# Designing an antibody Fv against a DUF1801 protein

The target is a DUF1801 domain-containing protein from the Bacteroidota/Chlorobiota group, possibly a single domain of it: MTILDQYLKTIPASHHELVQFLDSVITGAAPMLTSSLKWSNLTYGASKNACAIVTHKNHVNLQFFQGAHLNDPQSLLMGTGKDMRHIKYASVDEIDAEYVAILLHQAISR

The starting Fv has this sequence: VH: QVQLQQPGTELVKPGASVKLSCKASGYNFLFFKMHWVKQRPGQGLEWIGHIRPINGKTNYNEKFKRMATLTVDKSSSTAYMQLSSLTSEDSAVYYCARLVVGGYPEGNYWGQGTSVTVSS VL: EIQMTQTTSSLSASLGDRVTISCRASQDIGVFFNWYQQKPDGTVKLLIYYAKDLASGVPSRFSGSGSGTDYSLTISNLEQEDIATYFCQQFLKLPRTFGGGTKLEIK

Predicted structure:
Amino acid sequence: MTILDQYLKTIPASHHELVQFLDSVITGAAPMLTSSLKWSNLTYGASKNACAIVTHKNHVNLQFFQGAHLNDPQSLLMGTGKDMRHIKYASVDEIDAEYVAILLHQAISR
Amino acid sequence: QVQLQQPGTELVKPGASVKLSCKASGYNFLFFKMHWVKQRPGQGLEWIGHIRPINGKTNYNEKFKRMATLTVDKSSSTAYMQLSSLTSEDSAVYYCARLVVGGYPEGNYWGQGTSVTVSS
Amino acid sequence: EIQMTQTTSSLSASLGDRVTISCRASQDIGVFFNWYQQKPDGTVKLLIYYAKDLASGVPSRFSGSGSGTDYSLTISNLEQEDIATYFCQQFLKLPRTFGGGTKLEIK
Repeated sequence: MTILDQYLKTIPASHHELVQFLDSVITGAAPMLTSSLKWSNLTYGASKNACAIVTHKNHVNLQFFQGAHLNDPQSLLMGTGKDMRHIKYASVDEIDAEYVAILLHQAISR
Repeated sequence: QVQLQQPGTELVKPGASVKLSCKASGYNFLFFKMHWVKQRPGQGLEWIGHIRPINGKTNYNEKFKRMATLTVDKSSSTAYMQLSSLTSEDSAVYYCARLVVGGYPEGNYWGQGTSVTVSS
Repeated sequence: EIQMTQTTSSLSASLGDRVTISCRASQDIGVFFNWYQQKPDGTVKLLIYYAKDLASGVPSRFSGSGSGTDYSLTISNLEQEDIATYFCQQFLKLPRTFGGGTKLEIK
């Protein structure tokens, strides 16, 4: 049983396709990252945490721990915290895999 | 293993339209944008636009918006570009490309290009 | 729209030479910059992404540098197979734009 499979068991089935697609985008863009469950979220990191999938009742967030410091030319990052930012997704068709890879590359480099 | 298959040549008359195909294989077609690029003989590369196969949403270079139309057929993993009202200036090689950079899967793959010749 | 300028349209060099190709952006594009190689048969491949990272399978004699607006591609120890046209590209903003290309020939 993978970490992804463990995470999926903790969230509503209505979000499984969306989370599975986000996982494939993250692992495809950054194969050096490993996943774990932290704070009940699917968290991806190496020496530091880079991003996490955070599931809510009606949407799924891709969270960037250092999101405030990323170059975000499409202005997709949301949030008011000191460092943390996220992108909100309601469906698979909202996910821009190329842009996620751009943000993730920056997050890994920090 | 990733392949983008394009027909080699198309001959068309001025004022006509042509529909160019790009058949993708070796990856999940729905997950990645398909880009189209024009190259006139002996000239540089021009980005025409891209389409997101999962939802059909497009972005066009303003220079091409009035003459190019991007579509996909999800069931055959094929992207299309229709070029309309062609003139001799539209004679070029037209590439389809998956332009993912960095990370995995590295996915910068180009088709072999379709040479379109517009002649009277 | 962001203009990408390669002022040198063609370049001749000898086998074994060190060659540098330049590209300038009309505004700051950071790391959102690529180099492509187009062989004489029309085949296009990514060489360098994010200004300085080598694409898979690209020989270590290729390197990229620069940031902001000024970028360079360097080929050390030039080989016959390096005969090609080299294009820069920005991908910070749409439309994606390419430089005019620099054609490299071996003397």

HC and LC mark the binder's heavy and light chains, each numbered sequentially. Residues without either label belong to the target. All structures and binding effects here are computed predictions, not experimental findings.

The site is mostly helical and combines nonpolar patches, around Phe21, Gly28 and Ile102, with an acidic stretch from Asp93 to Glu98. Initially, HC Lys33 forms salt bridges with Asp96 and Glu98, while HC His35 and LC Arg96 also engage Glu98. Each trial is compared with the parent sequence, the best design so far, which only an improvement replaces.

## Trial 1

HC p.Arg52Ser / LC p.Tyr50Phe / LC p.Leu92Ile is predicted to give a worse binder. In the parent, HC Arg52 hydrogen-bonds to the backbone of Asp93 and Ile95 and rests on Asp96. LC Tyr50 lies against His105, and LC Leu92 against Pro73. The mutant cannot be placed reliably on the target. Serine may be too short to reach that backbone, but any of the mutations could be responsible.

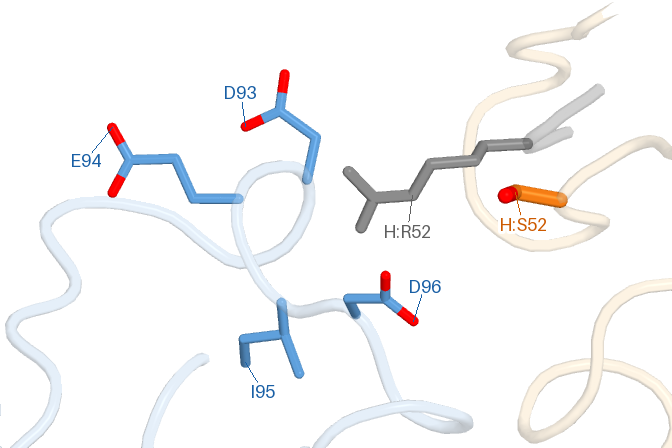
HC p.Arg52Ser beside Asp93 to Asp96, with the old side chain gray, the new one orange and target residues blue. Only one of the repeated predictions is pictured each time, with dashes for its possible hydrogen bonds; the discussion ignores those that don't recur across predictions.

## Trial 2

HC p.Tyr104His / LC p.Phe91Val loosens the predicted hold on the target. HC Tyr104, in CDR-H3, covers Gly28 and Pro31, and LC Phe91, in CDR-L3, meets Ile102. Both replacements are smaller and may cover less nonpolar surface, although the binding mode is too uncertain to tell.

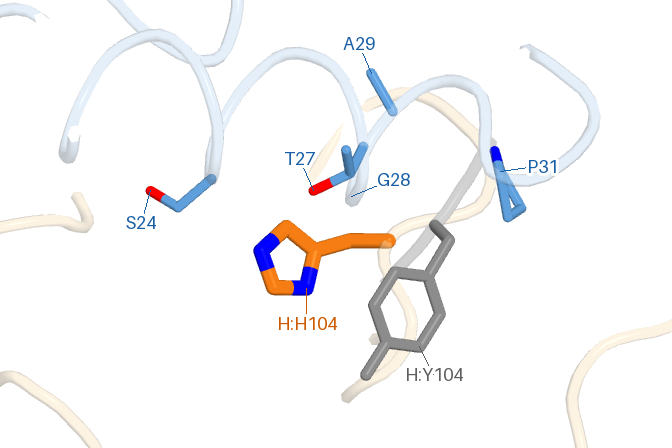
HC p.Tyr104His with Ser24, Gly28 and Pro31.

## Trial 3

Following HC p.Ile54Val, the modelled complex is less stable. The CDR-H2 isoleucine sits against Val92 and Asp93. Valine is one carbon shorter and may fit less snugly in this parent, but no dependable structure shows its contacts.

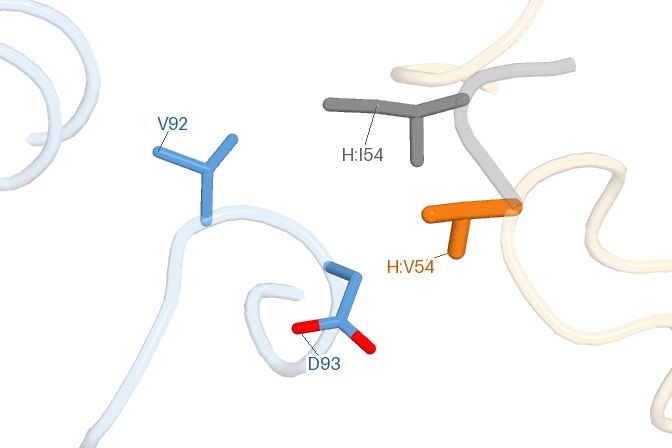
HC p.Ile54Val with Val92 and Asp93.

## Trial 4

Predicted binding after HC p.Ile54Met is reduced. Methionine is nonpolar too, but longer and more flexible, and its placement is again unresolved. Hydrophobicity alone does not seem enough to replace isoleucine beside Val92 and Asp93.

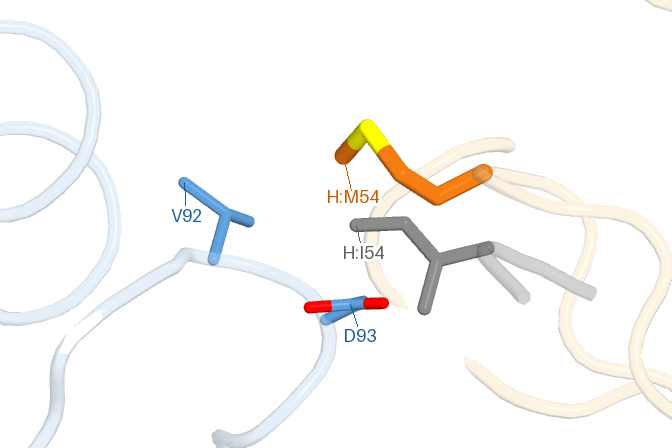
HC p.Ile54Met with Val92 and Asp93.

## Trial 5

HC p.Arg52His / HC p.Leu99Asn is expected to bind more poorly than the parent, and yields no trustworthy arrangement. Histidine lacks arginine's reach toward the Asp93 and Ile95 backbone. HC Leu99 only grazes Glu98, but a polar replacement could disturb the base of CDR-H3, so the cause stays open.

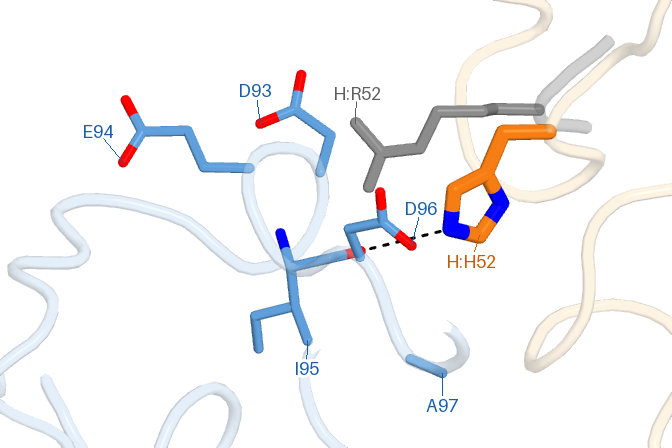
HC p.Arg52His beside Asp93 to Ala97.

## Trial 6

HC p.Phe31Leu is predicted to give a better binder. Leucine keeps this CDR-H1 position against Phe21, while HC Asn55 stops packing on Asp93. These contacts do not explain the gain, though a smaller aliphatic group may fit the helix more easily. This becomes the parent sequence.

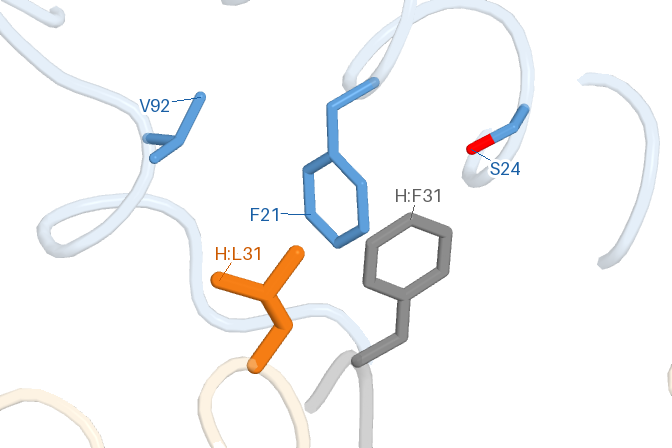
HC p.Phe31Leu with Phe21, Ser24 and Val92.

## Trial 7

HC p.Gly103Pro / LC p.Phe32Met makes the predicted hold much tighter. HC Gly103 merely skims Gly28, Ala29 and Pro31, whereas proline nestles among Ala30, Met32, Leu104, His105 and Ile108. Its ring offers nonpolar surface and may stiffen CDR-H3.

LC Met32 preserves the Ile102 contact. HC Asn55 returns to Asp93, and HC Tyr104 leaves Gly28 and Ala29. The new proline contacts suggest an explanation, but the methionine may contribute too. Both mutations are carried forward.

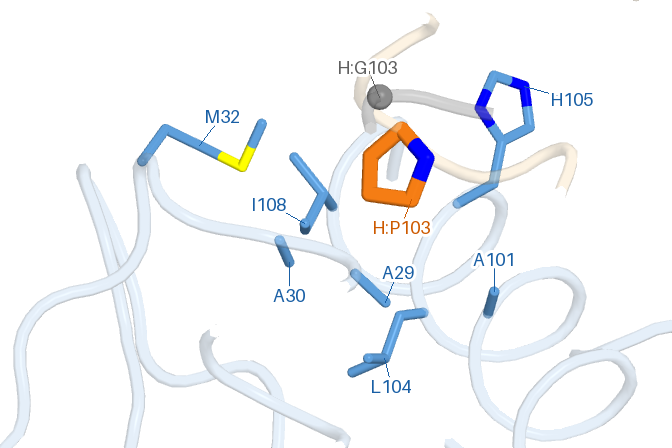
HC p.Gly103Pro with Ala30, Met32, Leu104, His105 and Ile108, the old binder laid onto the new pose.

## Trial 8

Following HC p.Gly102Thr / HC p.Pro103Asp / LC p.Arg96Asp, the modelled complex is far less stable. The binder shifts, and HC Thr102 meets Gly28 and Ala29 where glycine brushed Ala101 and His105. Neither aspartate keeps a lasting contact: the proline's packing disappears, as does the LC Arg96 salt bridge to Glu98. HC Lys33 loses its bridge to Glu98 too, although HC Val100 gains contact there. Carboxylates plausibly suit neither a nonpolar patch nor an acidic partner.

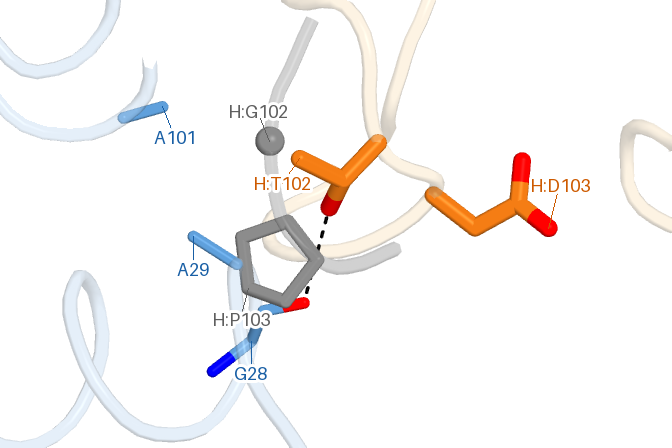
HC p.Pro103Asp / HC p.Gly102Thr with Gly28, Ala29 and Ala101, the old binder laid onto the new pose.

## Trial 9

Predicted binding after HC p.Phe32Leu is weaker. The CDR-H1 phenylalanine rests on Ala97, which leucine scarcely reaches, and HC Pro103 loses Ala30 and Met32. New contacts, HC Val100 with Glu98 and an LC Tyr50 hydrogen bond to the Ile102 backbone, apparently do not compensate. The aromatic ring may help seat CDR-H3 as well as cover Ala97.

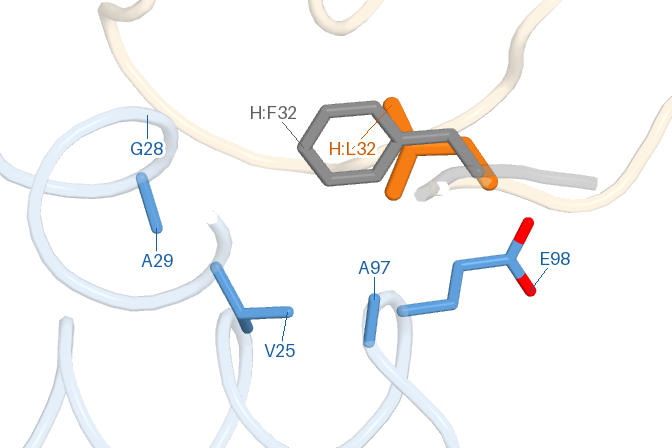
HC p.Phe32Leu with Val25, Ala97 and Glu98.

## Trial 10

HC p.Leu31Asp / LC p.Arg96Gly is expected to bind far more poorly than the parent, with no credible placement on the target. HC Leu31 lies against Phe21, Ser24 and Val25, a largely nonpolar surface where burying a charge should be costly. Glycine, meanwhile, cannot form the salt bridge with Glu98. Either change could account for the loss.

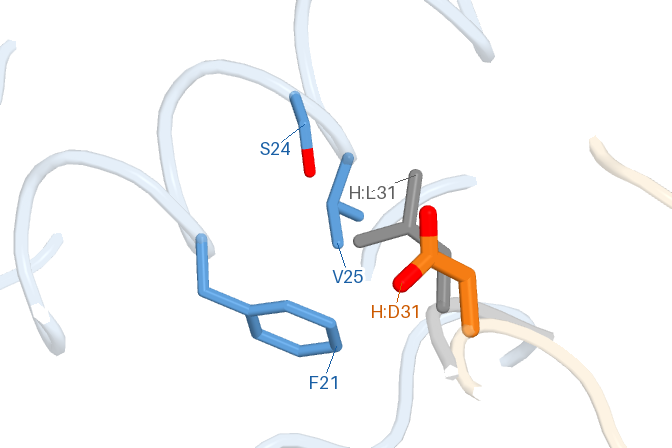
HC p.Leu31Asp with Phe21, Ser24 and Val25.

## Trial 11

HC p.Arg52Met / HC p.Pro103Leu / LC p.Arg96His is predicted to give a worse binder. HC Met52 has no side-chain donor for the Asp93 and Ile95 backbone, and LC His96 only brushes Glu98. HC Leu103 abandons the proline's patch for Pro31 and a backbone hydrogen bond with Gly28.

As the binder shifts, LC Lys93 reaches Pro73, but HC Lys33 loses its Glu98 salt bridge and HC Ile54 leaves Val92. The exchange seems to cost more than it returns.

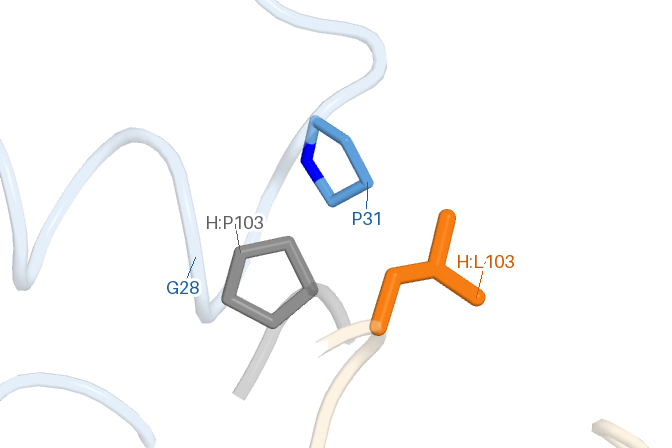
HC p.Pro103Leu with Gly28 and Pro31, the old binder laid onto the new pose.

## Trial 12

HC p.Arg52Lys / HC p.Ile54Val / LC p.Gly30Ser tightens the predicted hold. Lysine, also a long, positive donor, retains the backbone bonds to Asp93 and Ile95, though not the Asp96 packing. HC Val54 trades Val92 and Asp93 for Phe21, and HC Asn55 gains a hydrogen bond to Asp93. LC Ser30 lightly touches Asn71, where glycine has no steady contact.

Valine alone is unfavorable in trial 3, so either its effect depends on its neighbors or the other mutations outweigh it. All three enter the parent sequence.

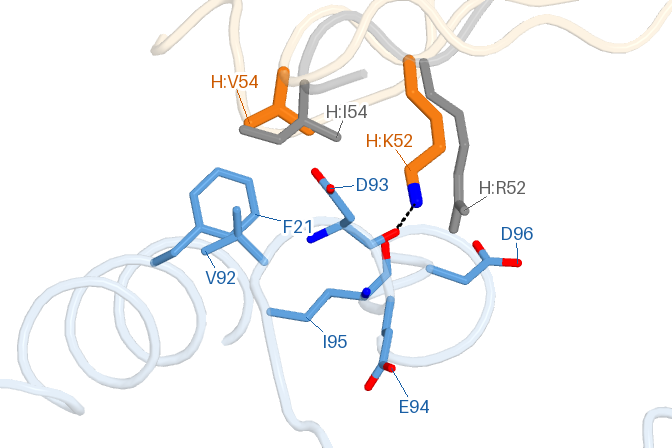
HC p.Arg52Lys / HC p.Ile54Val with Phe21 and Val92 to Asp96.

## Trial 13

Following HC p.Val101Leu / HC p.Gly102Ser, the modelled complex is much less stable. HC Leu101 keeps only a faint contact with Ala101, losing that with Ile102, and HC Ser102 skims Gly28 and Ala29 instead of Ala101 and His105. HC Pro103 loses His105, and HC Val54 loses Phe21. Added bulk may displace CDR-H3, even at positions that hardly meet the target.

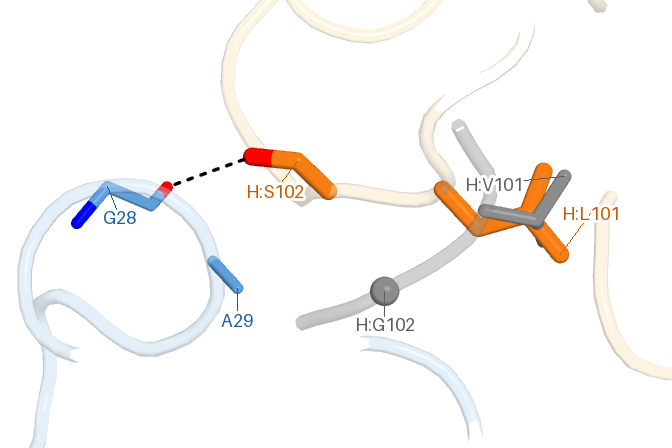
HC p.Gly102Ser / HC p.Val101Leu with Gly28 and Ala29, the old binder laid onto the new pose.

## Trial 14

Predicted binding after HC p.Leu99Ile / LC p.Ser30Gly / LC p.Leu92Tyr is greatly reduced. Locally, little changes: HC Ile99 still grazes Glu98, LC Gly30 grazes Asn71, and LC Tyr92 rests on Pro73. Elsewhere, HC Val54 leaves Phe21 and HC Asn55 loses its Asp93 hydrogen bond. The contacts do not clearly explain so large a drop.

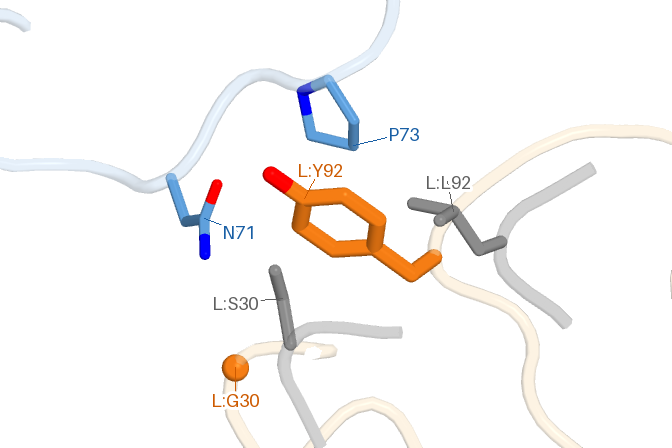
LC p.Leu92Tyr / LC p.Ser30Gly with Asn71 and Pro73.

## Trial 15

HC p.Asn55Ser / HC p.Leu99Phe is expected to bind about as well as the parent. Serine, like asparagine, packs against Asp93 and hydrogen-bonds to it, while HC Phe99 remains at the fringe of Glu98. Preserved contacts plausibly account for the tie, and the parent sequence stays.

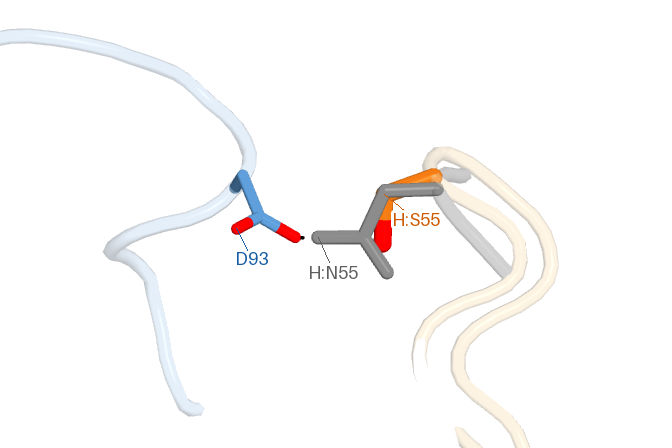
HC p.Asn55Ser with Asp93.

## Trial 16

HC p.Gly102Ser is predicted to give a worse binder. Serine exchanges glycine's light contacts with Ala101 and His105 for a hydrogen bond to the Ala29 backbone, while HC Asn55 loses its bond to Asp93. Every replacement at this position ends up toward Ala29, suggesting that glycine permits a better loop shape. The loss is smaller than in trial 13, so HC p.Val101Leu probably adds to the cost there.

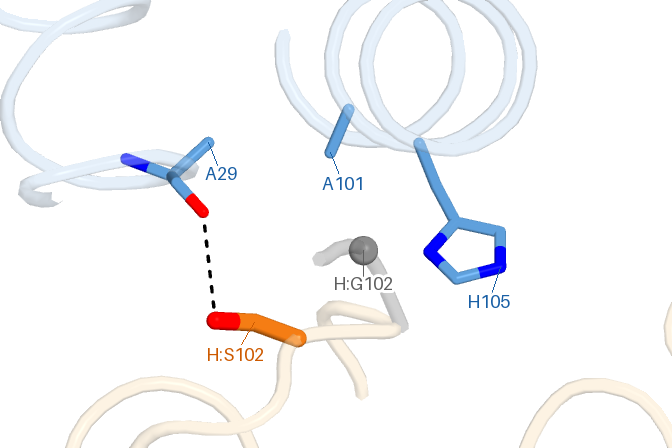
HC p.Gly102Ser with Ala29, Ala101 and His105.

## The resulting design

The best design comes from trial 12 and carries HC p.Phe31Leu / HC p.Arg52Lys / HC p.Ile54Val / HC p.Gly103Pro / LC p.Gly30Ser / LC p.Phe32Met. It is predicted to bind far better than the starting Fv, with a confidently modelled interface.

Its sequence is: VH: QVQLQQPGTELVKPGASVKLSCKASGYNFLLFKMHWVKQRPGQGLEWIGHIKPVNGKTNYNEKFKRMATLTVDKSSSTAYMQLSSLTSEDSAVYYCARLVVGPYPEGNYWGQGTSVTVSS VL: EIQMTQTTSSLSASLGDRVTISCRASQDISVMFNWYQQKPDGTVKLLIYYAKDLASGVPSRFSGSGSGTDYSLTISNLEQEDIATYFCQQFLKLPRTFGGGTKLEIK

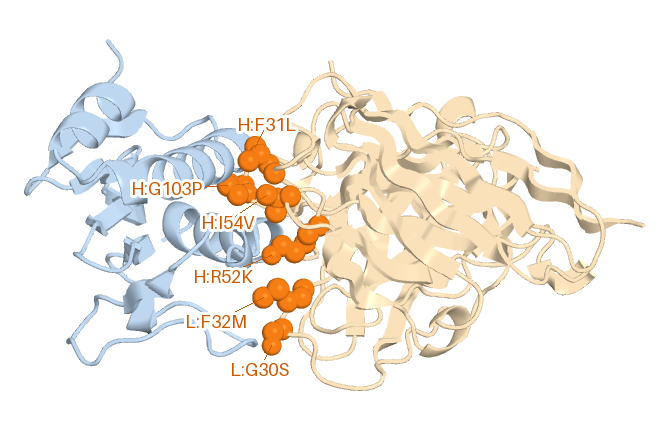
The final complex, with the target pale blue, the binder pale orange and side chains that differ from the start as orange spheres.

## What the target wants

Along the acidic stretch, the predictions favor positive charges and hydrogen-bond donors: HC Lys33 for Asp96, HC His35 and LC Arg96 for Glu98, and lysine or arginine at HC 52 for the Asp93 and Ile95 backbone. At HC 55, asparagine or serine can engage Asp93.

On the nonpolar patches, they favor a close fit. HC Pro103 sits among Ala30, Met32, Leu104, His105 and Ile108, with HC Tyr104 on Pro31. HC Leu31 and HC Val54 share Phe21, and the HC Phe32 ring covers Ala97. LC Met32 and LC Phe91 meet Ile102, LC Leu92 meets Pro73, and LC Tyr49 and LC Tyr50 lie against His105.

The predictions argue against adding a side chain at HC Gly102 or swapping HC Phe32 for leucine. Less directly, since these changes come in combinations, they disfavor aspartate on the nonpolar patches, replacing HC Pro103, and removing the positive charge at HC 52 or LC 96.